Reading an antibody–toxin interface through its mutations

The target is a toxin from Alphaproteobacteria: MSEYRLTQDADDDLLKLFLYGFETFGLAQAEAYRQDMTRCFQLLADNPRLGRKADEFAPGARRHEHANHVIFYDEQRDGVLIIGIVHERSLRRLGGAKTDR

The starting binder is an antibody Fv: VH: QVQLVQSGAEVKKPGASVKVSCKASGYTNGMFLLNWMRQAPGQGLEWMGWINPNFAIPTYADKFQGRVTFTLDTSISTAYMELSRLRSDDTAVYYCAREDLLLLITGYWGQGTLVTVSS VL: DVVMTQSPLSLPVTLGQPASISCRSSQSLVDSKGDSYLHWYLQKPGQSPQLLIYLASNRASGVPDRFSGSGSGTDFTLKISRVEAEDVGVYYCMQNFQAPDTFGQGTKLEIK

Predicted starting complex, target first:
Amino acid sequence: MSEYRLTQDADDDLLKLFLYGFETFGLAQAEAYRQDMTRCFQLLADNPRLGRKADEFAPGARRHEHANHVIFYDEQRDGVLIIGIVHERSLRRLGGAKTDR
Amino acid sequence: QVQLVQSGAEVKKPGASVKVSCKASGYTNGMFLLNWMRQAPGQGLEWMGWINPNFAIPTYADKFQGRVTFTLDTSISTAYMELSRLRSDDTAVYYCAREDLLLLITGYWGQGTLVTVSS
Amino acid sequence: DVVMTQSPLSLPVTLGQPASISCRSSQSLVDSKGDSYLHWYLQKPGQSPQLLIYLASNRASGVPDRFSGSGSGTDFTLKISRVEAEDVGVYYCMQNFQAPDTFGQGTKLEIK
């Protein structure tokens, strides 16, 4: 089975997202979104090339949109390494607005 | 909460360089940009650029390109801004500010560092 | 560069009265998803700037509901429904739609 791992920064992103969701929408919705996100991590582990190349943000990385967020990750031999999570609106800030599709 | 503590005030002569530090404390992890701004006495705010600590890629405003360098020491959660070939019109309060890429806000600013450039 | 123009630059207000500050950008700040990348800051005397409103209309955490932001594209307004003494300072609009990030000139709000 393909595996996903999170860097410390990505793990902190996921925690921060959960805490914000808990304060804003309550526990049930925050937990559901967290579980949905980790299912997305497994999807990427099973399909490492699913995301777009993201060299303009992080050399050698890929990015995948999920709900209102963008997941940055590196391909690994047996899965993926999740390196960060940002809000989709921040992508323009990182300079990713030039090419889309 | 995040706190940003900057280095103390500096007095410099024209032609010198200054290096301002910005140390983060509190819950500081995750994806963010560290922005640098300045404010000349009695004037408005001016953006100097940002650095992405996760990927260490700086972006400099064109006005400062070639004179400013942003660096990081992640082992002590500290960012640096170095401005070279100082002129009297570089006299300003310099600010670092954290832009949260997950929560979409630049809500945490350092206390500011006064740099005075005079003969 | 995107030029941000605030008016008025000086705003004396009687306590308890409303205040309104205008910000106009030289280019549209709206992205393809409809978000306007316009933010409002307050710099109280002797302090660093603090965020009031982000993405034109969203109040930052801890900001009283007497503050509201509106507008889209190129024309934006910050309103204070009832000015309090703690609201004294310089208000800045800022865009981060297109680098370099740029600020308005500031509006100094004072109690008269």

The site on the toxin runs from a helix carrying D9, D12, D13 and K16, across strand residues including G84 to H87, to a helical stretch rich in arginine (R89, R92 and R93). A toxin loop adds F57 and A58. The antibody's heavy chain makes most of the starting contacts.

All structures and binding effects here are computed, and none is measured in an experiment. Residues are numbered sequentially along each chain, without an antibody numbering scheme. Each candidate is built on the best design so far, called the parent, and compared with it.

1. Is heavy-chain M31I/L101T likely to improve, impair or maintain binding? It is predicted to impair it. The isoleucine reaches toxin F72 and L94 but loses methionine's contacts with D13 and G84, including a backbone hydrogen bond to D13. The threonine keeps leucine's backbone bonds to toxin H87 and S90. The antibody also shifts, and heavy-chain N29 loses its bond to toxin D12. A looser hold on that helix may be the cost, though either mutation could be responsible.

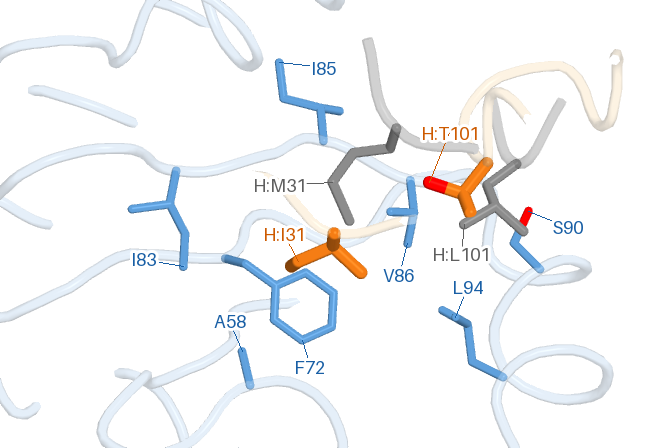
Heavy-chain M31I/L101T near toxin F72, V86, S90 and L94, with old side chains in gray, new ones in orange and toxin residues in blue. Here and below, any dashes link polar atoms that lie close in one sampled model; a bond that most other predictions lack is treated as absent in the text.

2. Is the heavy-chain P58T variant a stronger or weaker binder than the parent? Much stronger, by prediction, and it becomes the parent. Neither residue makes lasting contact with the toxin, and heavy-chain L104 even loses its contact with toxin S90, so the contacts don't explain the gain. Removing a rigid proline might let the neighboring loop settle more comfortably.

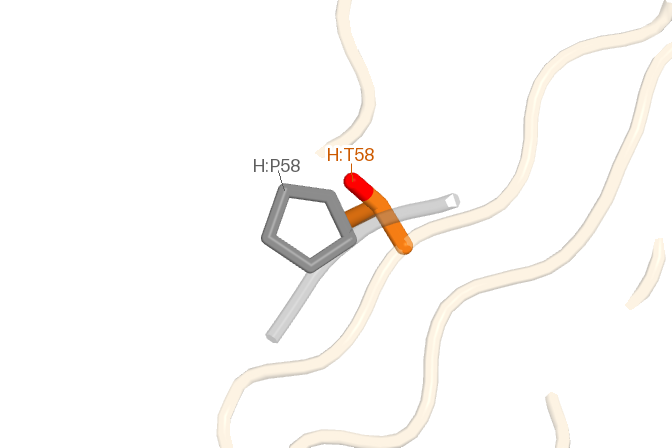
Heavy-chain P58T, with no toxin residue near enough to draw.

3. Any binding penalty from heavy-chain F55Y/L104K? Yes, a large predicted penalty. The tyrosine bonds to the backbone of toxin F57 but gives up phenylalanine's packing against A58 and F72. The lysine loses leucine's contact with toxin H87 and brings a positive charge near R93, and the binding position shifts. Lost nonpolar contact and charge repulsion are both plausible causes.

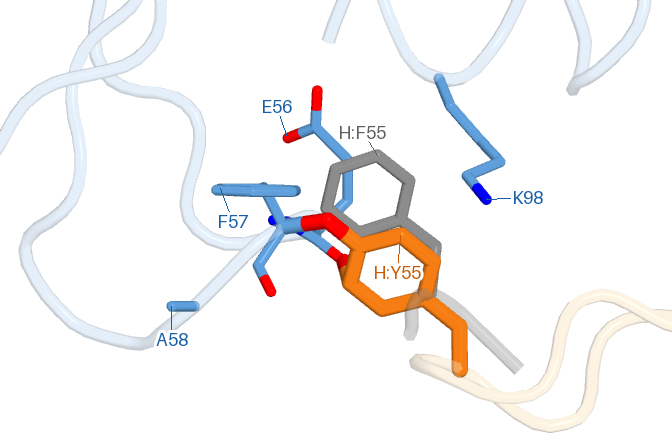
Heavy-chain F55Y beside toxin E56, F57 and A58, with the old binder overlaid on the new pose.

4. Does heavy-chain G30Y make this binder stickier to the toxin? No, it is modelled as less sticky. Glycine only grazes the helix, whereas tyrosine lies against toxin D12, D13 and K16 and hydrogen-bonds to K16. However, heavy-chain Y27 and N29 lose their own contacts with that lysine. The ring may gain its place by displacing useful neighbors.

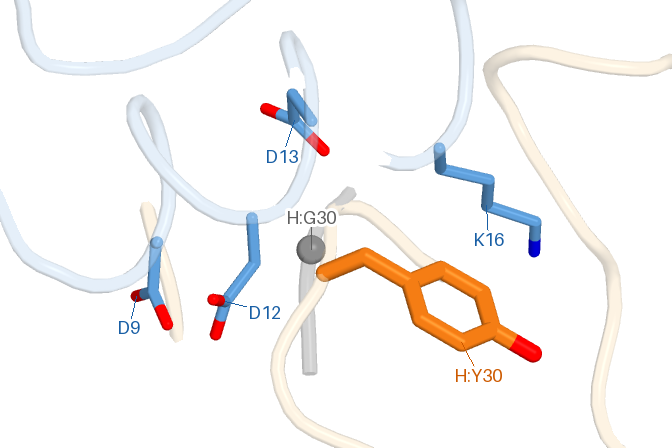
Heavy-chain G30Y beside toxin D9, D12, D13 and K16.

5. Should we expect heavy-chain I57K/I105R to improve, impair or maintain binding? The prediction is an improvement, and both mutations carry forward. The lysine trades isoleucine's packing against toxin F57 for a hydrogen bond to the backbone of E56. The arginine reaches toxin Y20 from a position that had no stable contact. Long, flexible side chains seem to suit these edges of the site, though their separate contributions are unknown.

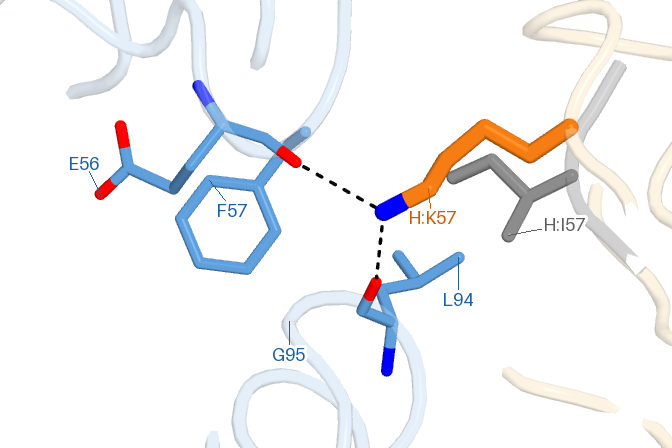
Heavy-chain I57K near toxin E56, F57 and L94.

6. Is the candidate with heavy-chain N52Y and light-chain A99S stronger or weaker than the parent? Weaker, as computed. Tyrosine rests against toxin L94 just as asparagine does, while serine loses alanine's faint contact with toxin A97. Heavy-chain F55 exchanges toxin F72 for P59, and heavy-chain N29 loses its bond to toxin D12. The added bulk may disturb the surrounding fit, but neither mutation is tested alone.

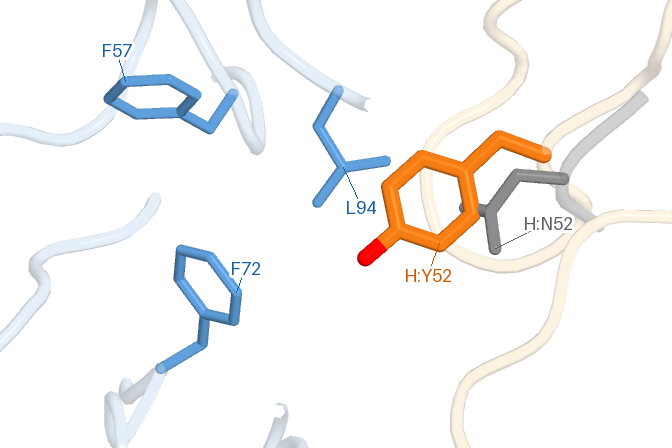
Heavy-chain N52Y near toxin F57, F72 and L94.

7. Any binding penalty from heavy-chain N29S with light-chain Y37F? None is predicted, and no bonus either. Serine preserves asparagine's hydrogen bond to toxin D12, as a small polar replacement often can. The light-chain ring moves from toxin R92 to R89. Elsewhere a backbone bond to toxin D9 appears and some packing disappears, changes that may offset each other. The parent stays.

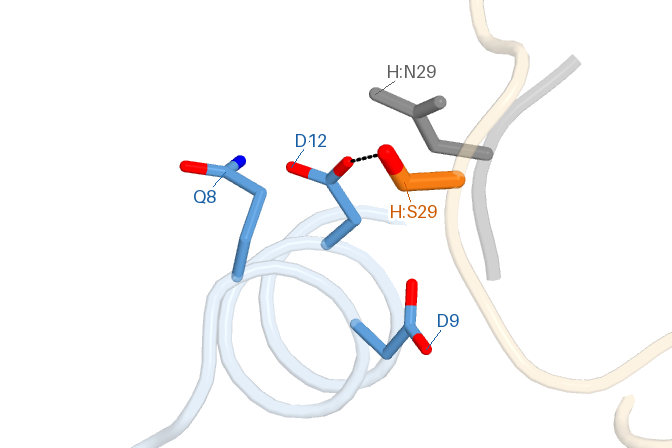
Heavy-chain N29S beside toxin Q8, D9 and D12.

8. Does light-chain F97Y make the antibody stickier? No, it is predicted to be about equally sticky, and the parent is unchanged. Both residues lie against toxin R92 and hydrogen-bond to it through their backbone, an arrangement that has no obvious need for the extra hydroxyl.

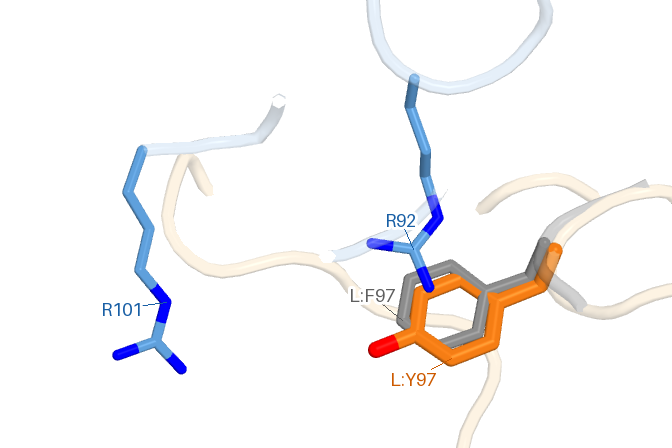
Light-chain F97Y with toxin R92 and R101.

9. Is heavy-chain T28I with light-chain F97Y likely to improve, impair or maintain binding? It is expected to improve it, and this candidate becomes the parent. Where threonine has no lasting contact, isoleucine lies along toxin D12, L15 and K16. The tyrosine keeps the same contacts with toxin R92. Light-chain Y37 gains a bond to the backbone of toxin R89, while heavy-chain N29 lets go of toxin D12. Since the light-chain mutation alone is neutral, the new nonpolar contact with the helix is the likelier source of the gain.

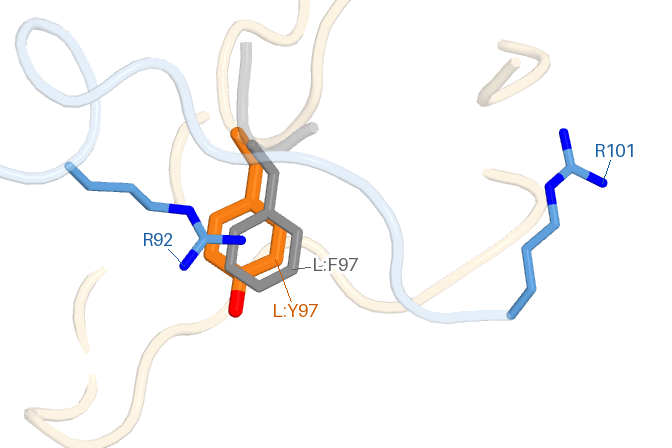
Light-chain F97Y in this candidate, beside toxin R92 and R101.

10. Is heavy-chain N35Q/L101E a stronger or weaker binder than the parent? Far weaker, in the prediction. The longer glutamine loses asparagine's hydrogen bond to toxin R93. Glutamate keeps leucine's contacts but puts a charge against nonpolar toxin V86 and L94, where shedding water is probably costly. The antibody shifts, and heavy-chain I28 slips off toxin D12 and K16. Either mutation could contribute.

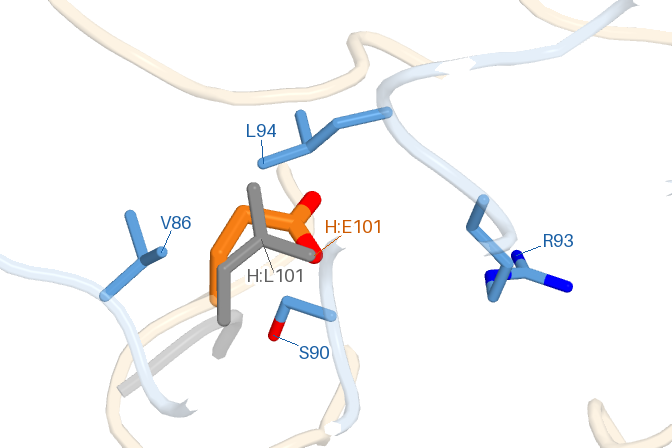
Heavy-chain L101E among toxin V86, S90, R93 and L94.

11. Any binding penalty from heavy-chain F55W/D100W? Yes, the computed penalty is large. The tryptophan replacing phenylalanine touches the same toxin residues: F57, A58, F72, I83 and L94. The other replaces aspartate's salt bridge to toxin K16 with packing alone, and heavy-chain I28 again loses toxin D12 and K16. The missing charge pair is a natural suspect, though either larger ring could also fit poorly.

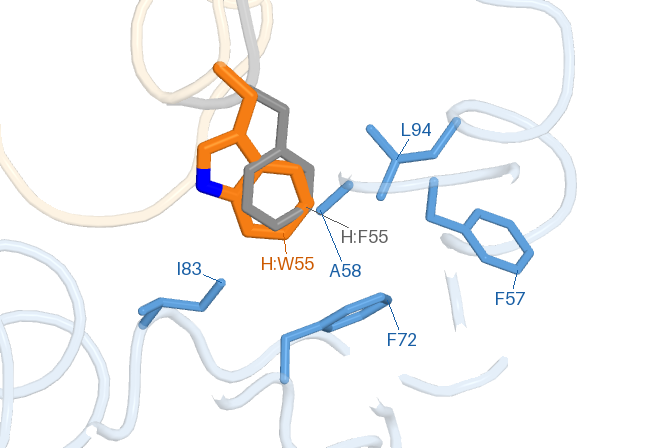
Heavy-chain F55W among toxin F57, A58, F72, I83 and L94.

12. Does heavy-chain F55V make the binder stickier? No, it is modelled as much less sticky. Of the nonpolar patch that phenylalanine covers, valine reaches only toxin A58. Heavy-chain N54 also loses its bond to toxin D9, and heavy-chain I28 loses part of its helix contact. With just one mutation involved, this is good evidence that valine is too small to span the patch.

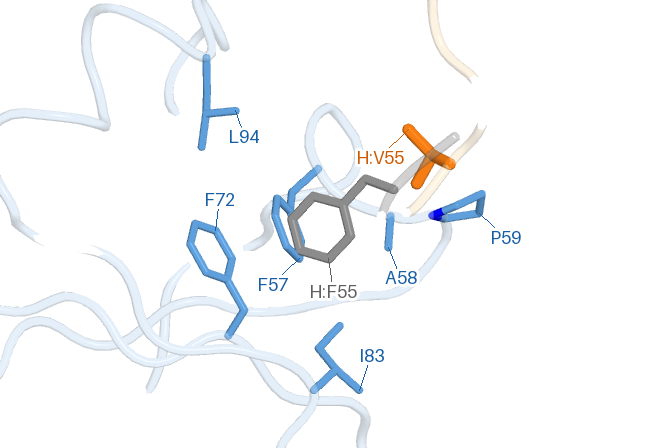
Heavy-chain F55V with toxin F57, A58, F72, I83 and L94.

13. Should heavy-chain N52L with light-chain Y97F improve, impair or maintain binding? It is predicted to maintain it, so the parent stays. Leucine only brushes toxin L94, which asparagine packs against, and heavy-chain F55 loses contact with that residue too. The light-chain phenylalanine retains the packing and backbone bond to toxin R92, again suggesting that either ring serves there.

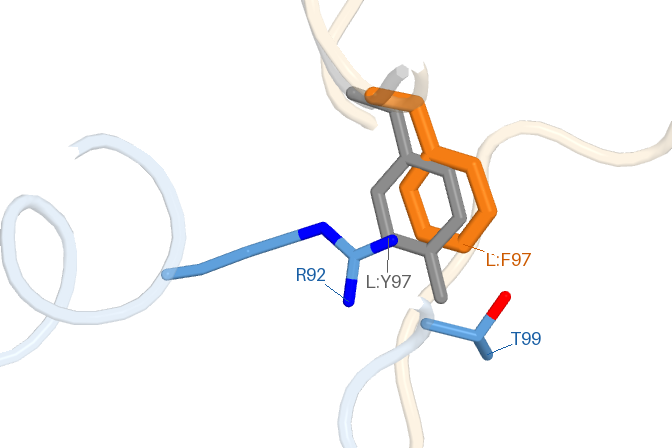
Light-chain Y97F near toxin R92 and T99.

14. Is the heavy-chain M31W variant stronger or weaker than the parent? Its predicted binding is weaker. Tryptophan keeps the backbone bond to toxin D13, though not the packing against it, and adds contacts with F72, I83 and L94, including a bond to I83's backbone. Meanwhile heavy-chain F55 loses toxin I83, heavy-chain N52 loses toxin L94, and light-chain Y37 loses its bond to toxin R89. The large ring seems to compete for surface that its neighbors already cover.

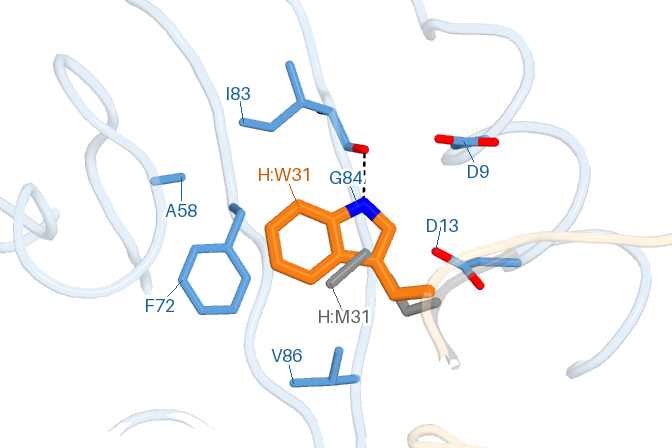
Heavy-chain M31W among toxin D13, F72, I83, G84 and V86.

15. Any binding penalty from heavy-chain L102N with light-chain D101Y? Yes, a steep one is predicted. Leucine spans toxin D13, K16 and L17 on the helix and H69, I85 and V86 on the strands. Asparagine bonds to toxin D13 and H69 but abandons most of that packing. The tyrosine touches toxin R93 without aspartate's salt bridge, and heavy-chain L33 and N35 lose that arginine as well. Both sets of losses could matter.

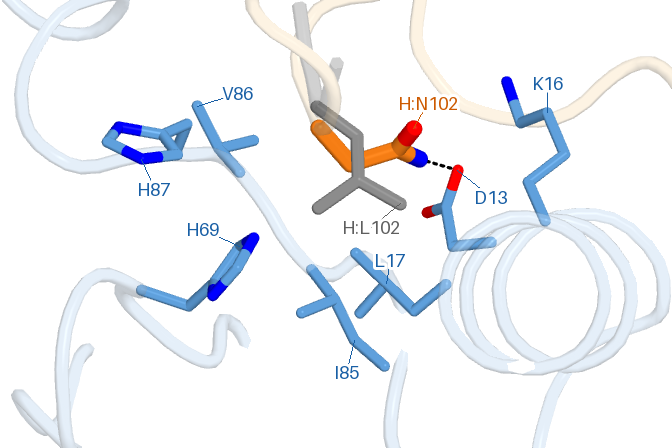
Heavy-chain L102N among toxin D13, K16, L17, H69, I85 and V86.

16. Does heavy-chain L33T/N52R make the antibody stickier to the toxin? No, it is computed to be less sticky. The shorter threonine loses leucine's packing against toxin R93. The new arginine keeps asparagine's contact with toxin L94 and adds hydrogen bonds to the backbone of R93 and L94. Those bonds may not repay the lost packing, or an added positive charge may be unwelcome near the toxin's arginines.

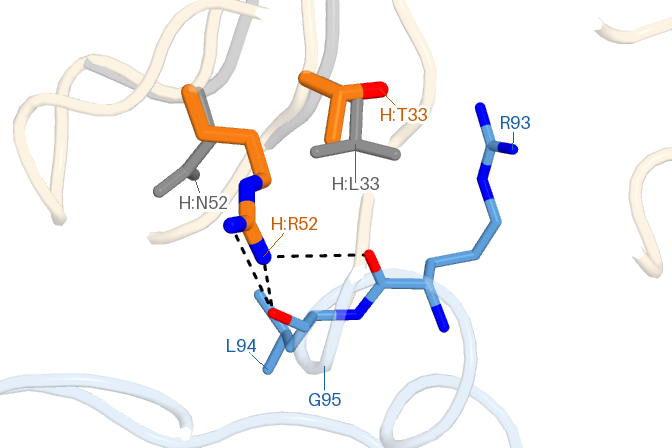
Heavy-chain L33T/N52R beside toxin R93, L94 and G95.

The best design overall is candidate 9, which carries heavy-chain T28I/I57K/P58T/I105R and light-chain F97Y. It is predicted to bind far better than the starting antibody, and its interface is modelled with confidence.

Its sequence is: VH: QVQLVQSGAEVKKPGASVKVSCKASGYINGMFLLNWMRQAPGQGLEWMGWINPNFAKTTYADKFQGRVTFTLDTSISTAYMELSRLRSDDTAVYYCAREDLLLLRTGYWGQGTLVTVSS VL: DVVMTQSPLSLPVTLGQPASISCRSSQSLVDSKGDSYLHWYLQKPGQSPQLLIYLASNRASGVPDRFSGSGSGTDFTLKISRVEAEDVGVYYCMQNYQAPDTFGQGTKLEIK

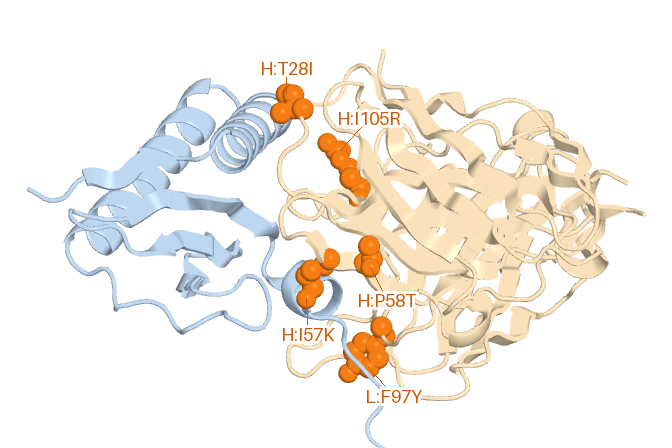
The whole final complex, with the toxin in pale blue, the binder in pale orange and side chains that differ from the start as orange spheres.

What does this toxin want from a binder? The predictions favor a nonpolar center with well-fitted side chains. Heavy-chain F55 covers the patch around toxin F57 and F72, while heavy-chain M31, L101 and L102 gather around toxin V86. Heavy-chain I28 extends that packing along the helix.

Around the center, they favor complementary charges. Heavy-chain D100 pairs with toxin K16, light-chain D35 with toxin R89, and both heavy-chain E99 and light-chain D101 with toxin R93, which heavy-chain L33, N35 and W50 also hold. They favor threonine over proline at heavy-chain 58, and lysine and arginine, taken together, at heavy-chain 57 and 105. Either phenylalanine or tyrosine suits light-chain 97.

The predictions argue against shrinking heavy-chain F55 or placing large rings at heavy-chain 30 and 31. Less directly, since the evidence comes from paired mutations, they disfavor polar or charged replacements for heavy-chain L101, L102 and L104, and the loss of salt bridges to toxin K16 and R93. On this surface, an added contact is best judged alongside the contacts it displaces.